Scientist: How does a small helical binder cover a surface where greasy side chains lie among polar and charged ones? That is the problem at this site on the Transposon Tf2-9 polyprotein from Trichonephila clavata, since burying a polar group without a partner can cancel the benefit of burying oily ones.

The target sequence is: MAEAQASDEELQAIFGKDELSLFLKPLSTDPDSSKLYCDVKQNKIRPYVPEISRKNVFLALHNISHPGVRATKCLILERFFWPSMQKDISNFRDVEM

The starting minibinder, 63 residues long, is: QSLSKEEIDFYHDVFSKAHNAFGEEVNRLEASGASDEELRKAKREYEINSRIFYAIIRLRKQQ

Modelled complex:
Amino acid sequence: MAEAQASDEELQAIFGKDELSLFLKPLSTDPDSSKLYCDVKQNKIRPYVPEISRKNVFLALHNISHPGVRATKCLILERFFWPSMQKDISNFRDVEM
Amino acid sequence: QSLSKEEIDFYHDVFSKAHNAFGEEVNRLEASGASDEELRKAKREYEINSRIFYAIIRLRKQQ
């Protein structure tokens, strides 16, 4: 019960911010399935990443082709979207290398 | 504008690995006898990320 509302609450927080709600669009038209919400500005399509997924997305990306930490940060900025991502990515510090 | 096949494959790889990490965490907590609260939180996180991954799987099938 609470689990179903959690997903809505995260999207609702995003859509409650005026700027962001104008640019996140679902990519699927199937009414009964999960939708991929994406930022579609400037002819780029970048999936939104919920806060709880950001660490695992970073680790997954780092483990696919084993780029350095800086290269992983660049790929995230290019291919994904979430509010304050610049700040969050700078907090993935080189201290763990 | 739409995602290319190469882009969909890339996102599939990334979110597949993230999905596995969430599933492994749930499995680890179950095996360790974690509290009901910890397990519920981990299952909620697994479900949220699964919706993203399943959406990518669906896009991949549509090509």

Colleague: It uses two helices. The first lies along target residues including N56, V57, I64 and F80, while the second runs past target P50 toward L36 and L27. All structures and binding changes here are computed predictions, not laboratory measurements. Each mutant is compared with the working design, the best one so far.

Scientist: What does L3K+I52Y do?

Colleague: It ranks far worse than the start. Binder L3, in the opening loop, rests against target L27 and I45, and binder I52, in the second helix, meets target P50. The mutant cannot be placed reliably, so added charge at one greasy contact and added bulk at the other are only possible causes.

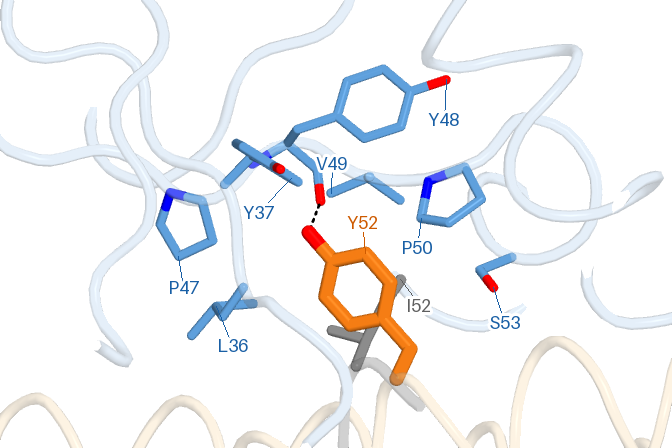
Binder edit I52Y is shown with the old side chain gray, the new one orange and target residues, including L36, Y48 and P50, blue. These views use one predicted model apiece and draw its polar contacts as dashes; the text goes by what most predictions agree on, which may be fewer bonds.

Scientist: And Y11I+R44Q, one edit in each helix?

Colleague: Computed binding drops sharply, leaving no dependable pose. Binder Y11 lies against target P47, R79 and F80 and hydrogen-bonds to the R79 backbone, whereas binder R44 has no regular partner. Isoleucine lacks both ring and hydroxyl, making Y11I the likelier cause.

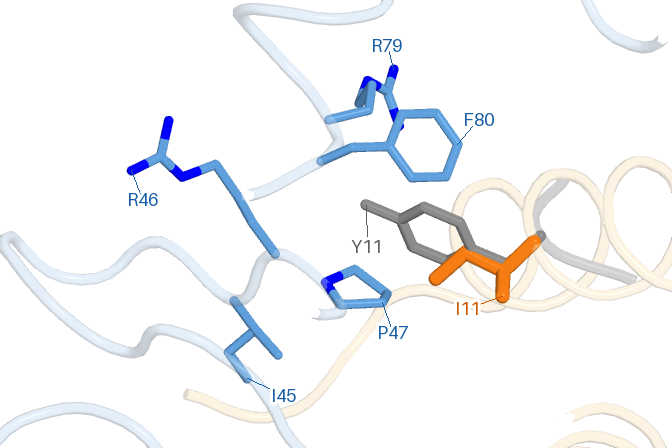
Y11I is laid onto the earlier design's pose beside target P47, R79 and F80.

Scientist: How does A21Y+R51N fare?

Colleague: It ranks worse. Binder A21, in the first helix, grazes target N56, and R51, in the second, hydrogen-bonds to target S7. Tyrosine may crowd its neighbour or asparagine may fall short, but the mutant's placement is too uncertain to tell.

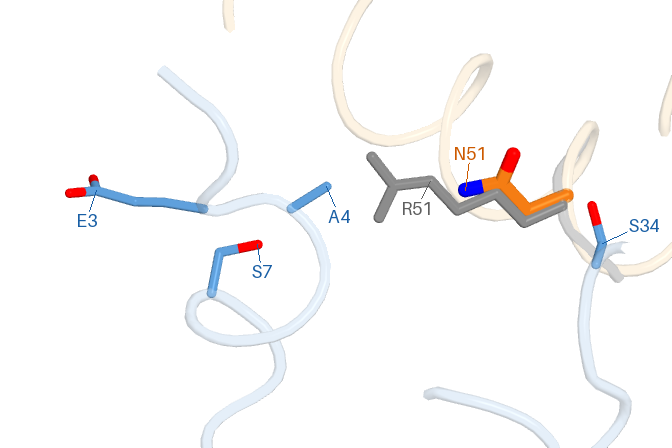
R51N appears with target E3, A4, S7 and S34.

Scientist: What about V14T+E47R+R58N?

Colleague: That is predicted to strengthen binding greatly, and it becomes the working design. In the first helix, V14 contacts target V57, I64 and F80; threonine, similar in size but carrying a hydroxyl, meets L61 instead. In the second, E47R gives up a faint contact with target E3, and R58N trades a salt bridge to target D30 for glancing contacts with T29, S33 and S34. These contacts do not explain the gain, and no single edit can take the credit.

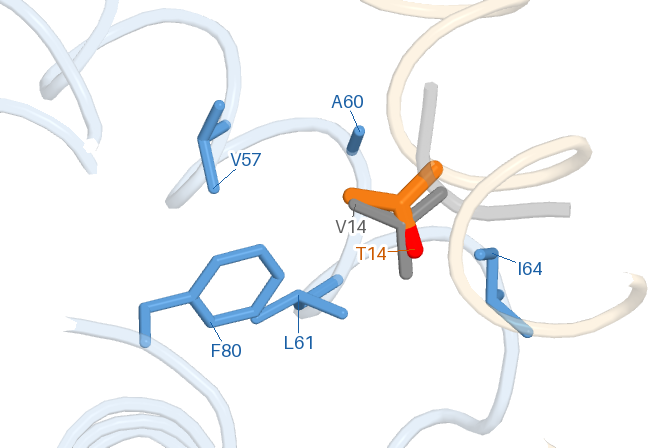
V14T is shown among target V57, A60, L61, I64 and F80.

Scientist: What happens on adding S50A+Q62N in the second helix?

Colleague: Computed binding goes up, so both edits join the working design. Binder position 50 has no lasting target contact either way, and position 62 touches target T29 before and after. Alanine favors helices more than serine does, which might help, but the contacts offer no explanation.

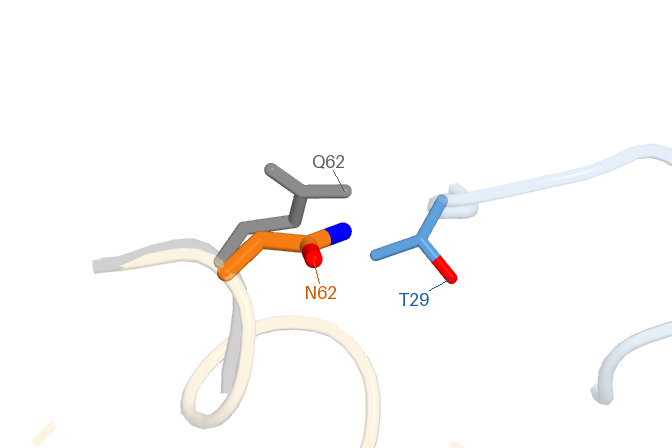
Q62N is drawn beside target T29.

Scientist: And T14V+R51Q?

Colleague: It ranks far worse. Valine keeps threonine's contact with target L61 and adds V57 and F80. Binder R51, which in the working design rests on target A13, becomes a glutamine that only brushes A4 and S34. Binder I48 also loses target A13, and binder L59 loses S28. Either edit could be responsible, and the extra greasy contacts do not rescue the pair.

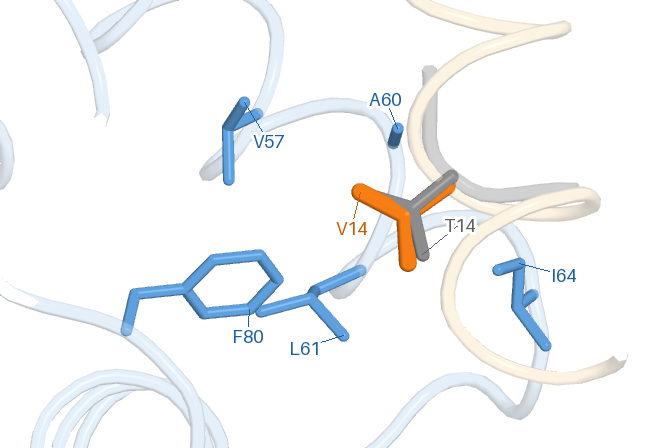
T14V appears with target V57, L61 and F80.

Scientist: How about T14I+N49D?

Colleague: The pair is predicted to weaken binding. Isoleucine spreads from target L61 onto V57, A60, I64 and F80, while binder position 49, in the second helix, keeps its hydrogen bond to target S53. Perhaps a wholly greasy residue suits position 14 less well, or aspartate's charge is costly to bury.

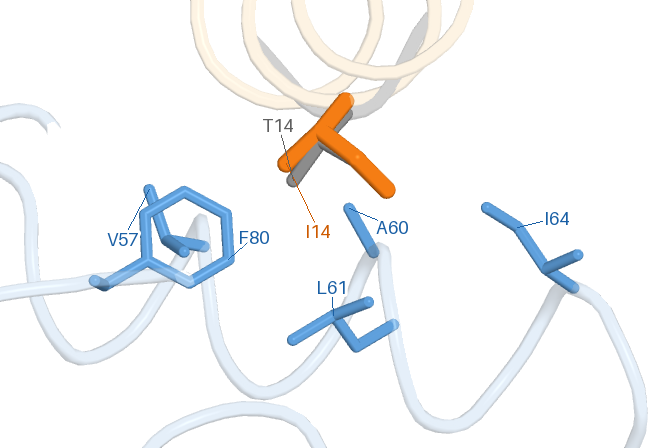
T14I is shown with target V57, A60, L61, I64 and F80.

Scientist: What does A18L+E45D give?

Colleague: Computed binding is essentially unchanged, so the working design stays. Leucine in the first helix adds target V57 to alanine's contact with N56, and the shorter acid in the second still meets target I52. Binder T14, F15 and F22 lose target L61, V57 and N56 respectively, which may offset any gain.

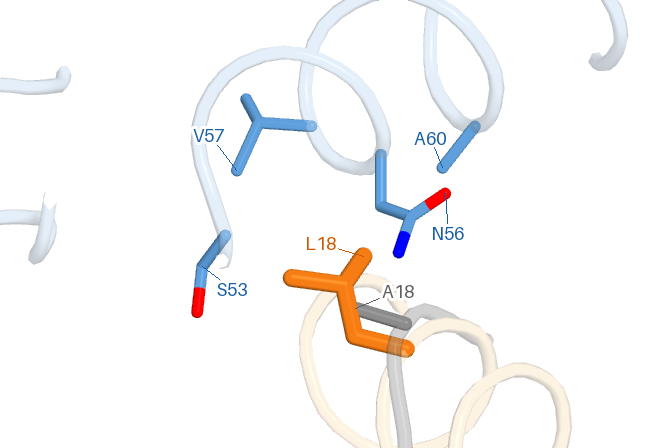
A18L is drawn near target S53, N56, V57 and A60.

Scientist: And A18L+Y54F?

Colleague: It also ranks about level and is not carried forward. L18 again reaches target V57, with the same losses among its neighbours. Binder position 54, in the second helix, skims target S34 with or without its hydroxyl. Leucine seems to redistribute the packing without improving it.

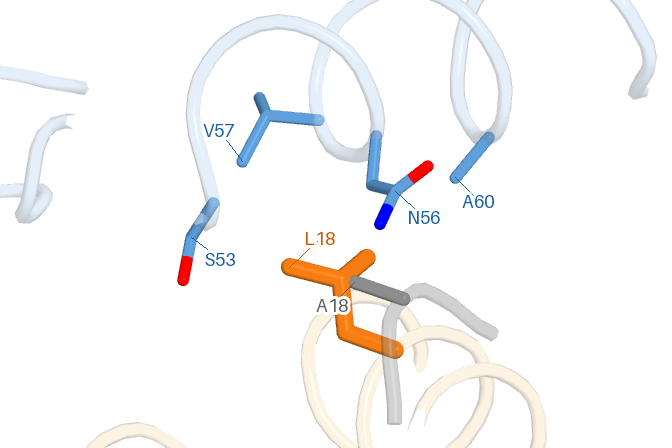
A18L in this mutant appears with target N56, V57 and A60.

Scientist: What comes of Q1G+L59N?

Colleague: Computed binding falls steeply, and no trustworthy arrangement emerges. Binder Q1 normally touches target I45, while L59, late in the second helix, covers target L27, S28 and L36. Glycine removes one side chain, and polar asparagine is probably a poor match for those leucines.

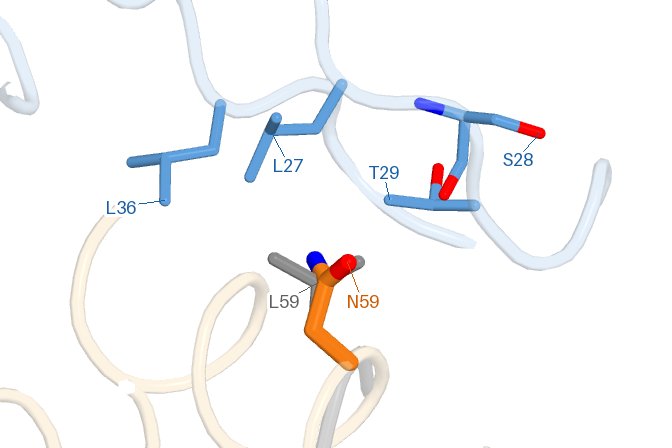
L59N is shown beside target L27, S28, T29 and L36.

Scientist: How does T14G+R51K compare?

Colleague: It ranks much worse. The original residues meet target L61 and A13 respectively, but their replacements cannot be located with confidence. Glycine may loosen the first helix, and lysine keeps arginine's charge without its broad, flat end.

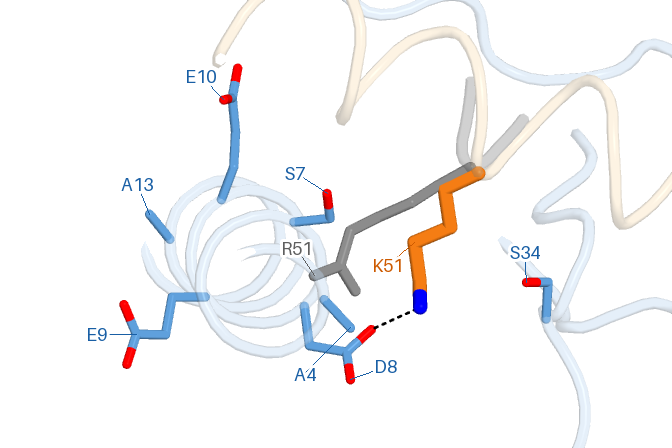
R51K appears with target S7, E9, E10 and A13.

Scientist: What about S2A+A18F?

Colleague: Computed binding goes down. Binder position 2, in the loop, only grazes target I45 either way. F18 extends beyond target N56 to V57 and A60, while binder T14, F15 and K17 lose target L61, V57 and A60 respectively. Since leucine appears tolerated, the ring may exceed the room available.

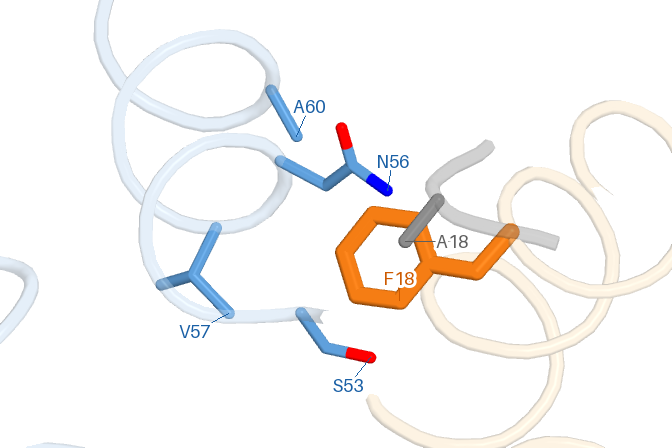
A18F is drawn with target S53, N56, V57 and A60.

Scientist: And L3Y+I48V+I52A?

Colleague: That is predicted to weaken binding severely. In the working design, binder L3 meets target I45, binder I48 spans target A13, I14 and I52, and binder I52 sits on target P50. Trimming both isoleucines could leave a gap beneath the second helix, though the mutant has no reliable pose and the tyrosine may contribute.

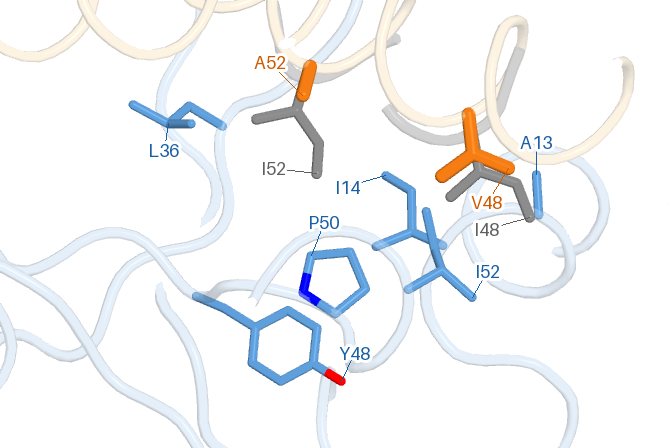
I48V+I52A is laid onto the earlier design's pose near target A13, I14, P50 and I52.

Scientist: What does F10L+L59Y do?

Colleague: It ranks far worse. Binder F10, in the first helix, reaches target L61, L75, R79 and F80, but leucine retains only R79. Tyrosine at 59 keeps target L27 and loses S28 and L36. Both greasy patches seem less well covered, and a new salt bridge from binder E7 to target R79 does not compensate.

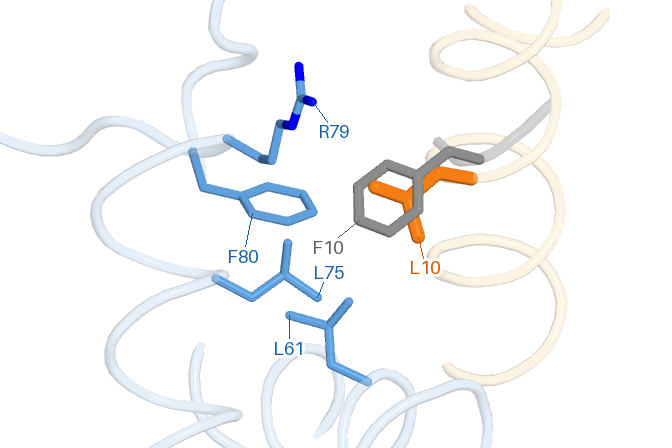
F10L is shown among target L61, L75, R79 and F80.

Scientist: How about D13E+F22L+R51H?

Colleague: Computed binding goes down a long way. In the first helix, E13 meets target I64 more fully than aspartate does, but L22 keeps only N56, losing the ring's contacts with target I52 and S53. H51 leaves target A13 for L11, S34 and a hydrogen bond to the K35 backbone. The lost packing plausibly outweighs these additions.

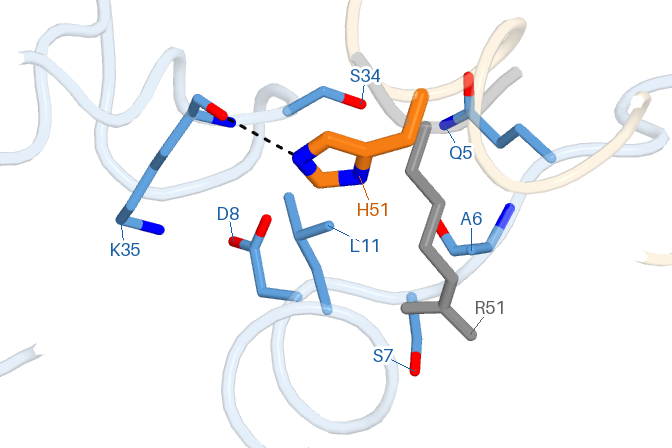
R51H appears with target S7, L11, S34 and K35.

Scientist: And Y11D+D13M?

Colleague: It is predicted to weaken binding greatly, with no credible docked arrangement. Binder D13 only skims target I64, so suspicion falls on Y11D, which puts a short acid where a ring lies against target P47, R79 and F80. That agrees with the Y11I mutant, although neither isolates the position.

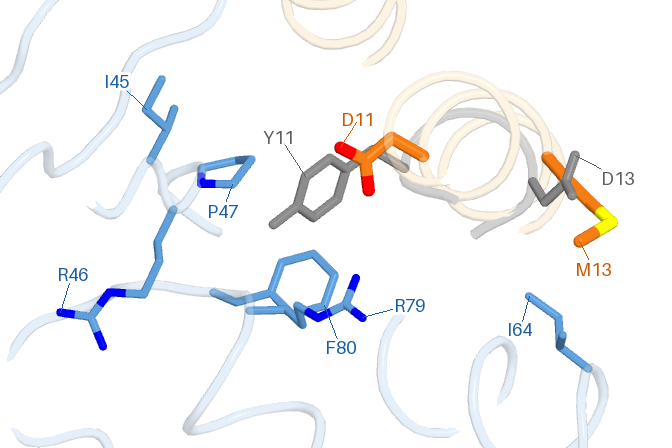
Y11D+D13M is laid onto the earlier design's pose with target P47, I64, R79 and F80.

Scientist: What happens with K17L+I52W?

Colleague: It ranks worse. Leucine in the first helix keeps lysine's contacts with target A60 and I64. Tryptophan keeps target P50 and adds V49, S53, V57 and a hydrogen bond to the Y48 backbone. However, binder F15, I48 and I56 lose target V57, A13 and L36 respectively, suggesting that the large ring fits at its neighbours' expense.

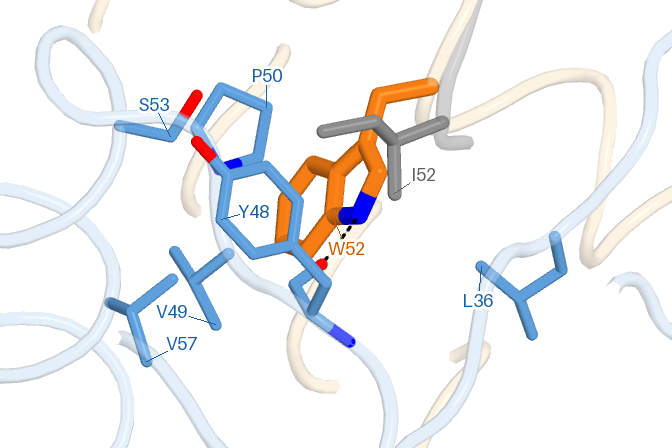
I52W is drawn beside target Y48, V49, P50, S53 and V57.

Scientist: And Q1W+E45V?

Colleague: Computed binding drops heavily. Binder position 1 moves from target I45 to N43, while valine still touches target I52, as glutamate does. Binder F22 loses target I52 and binder L59 loses target L27, hinting at a wider shift that cannot be assigned to either edit.

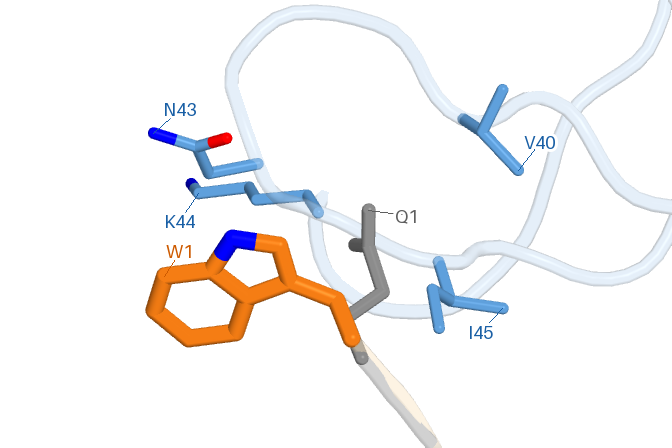
Q1W appears with target V40, N43, K44 and I45.

Scientist: Which design comes out best overall?

Colleague: The one carrying V14T+E47R+S50A+R58N+Q62N, which ranks far better than the start and has a confidently predicted interface.

Its sequence is: QSLSKEEIDFYHDTFSKAHNAFGEEVNRLEASGASDEELRKAKREYRINARIFYAIINLRKNQ

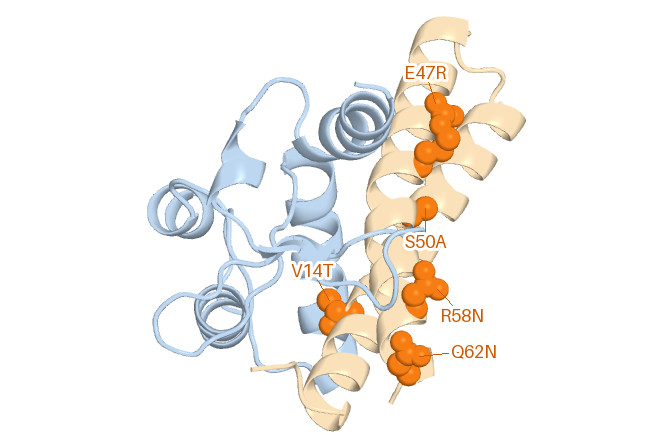
The whole final complex shows the target pale blue and the binder pale orange, with side chains that differ from the start as orange spheres.

Scientist: So what does this target want from a binder?

Colleague: The predictions favor aromatic residues along the first helix: F10 against target L61, L75 and F80, Y11 with its hydrogen bond to the target R79 backbone, F15 on target V57 and F80, and F22 beside target I52. Along the second, they favor medium aliphatic residues: I48 at target A13 and I14, binder I52 on target P50, and L59 on target L27 and L36. They also favor keeping the binder's small, polar T14 and long R51, along with Q1 and L3 near target I45, though all these preferences are inferred from contacts and combined edits.

Binder position 18 appears to accept alanine or leucine, and the salt bridge to target D30 seems dispensable. The predictions argue against shrinking the greasy anchors, making them polar, or putting large rings at binder positions 18 and 52, where new contacts can come with the loss of existing ones.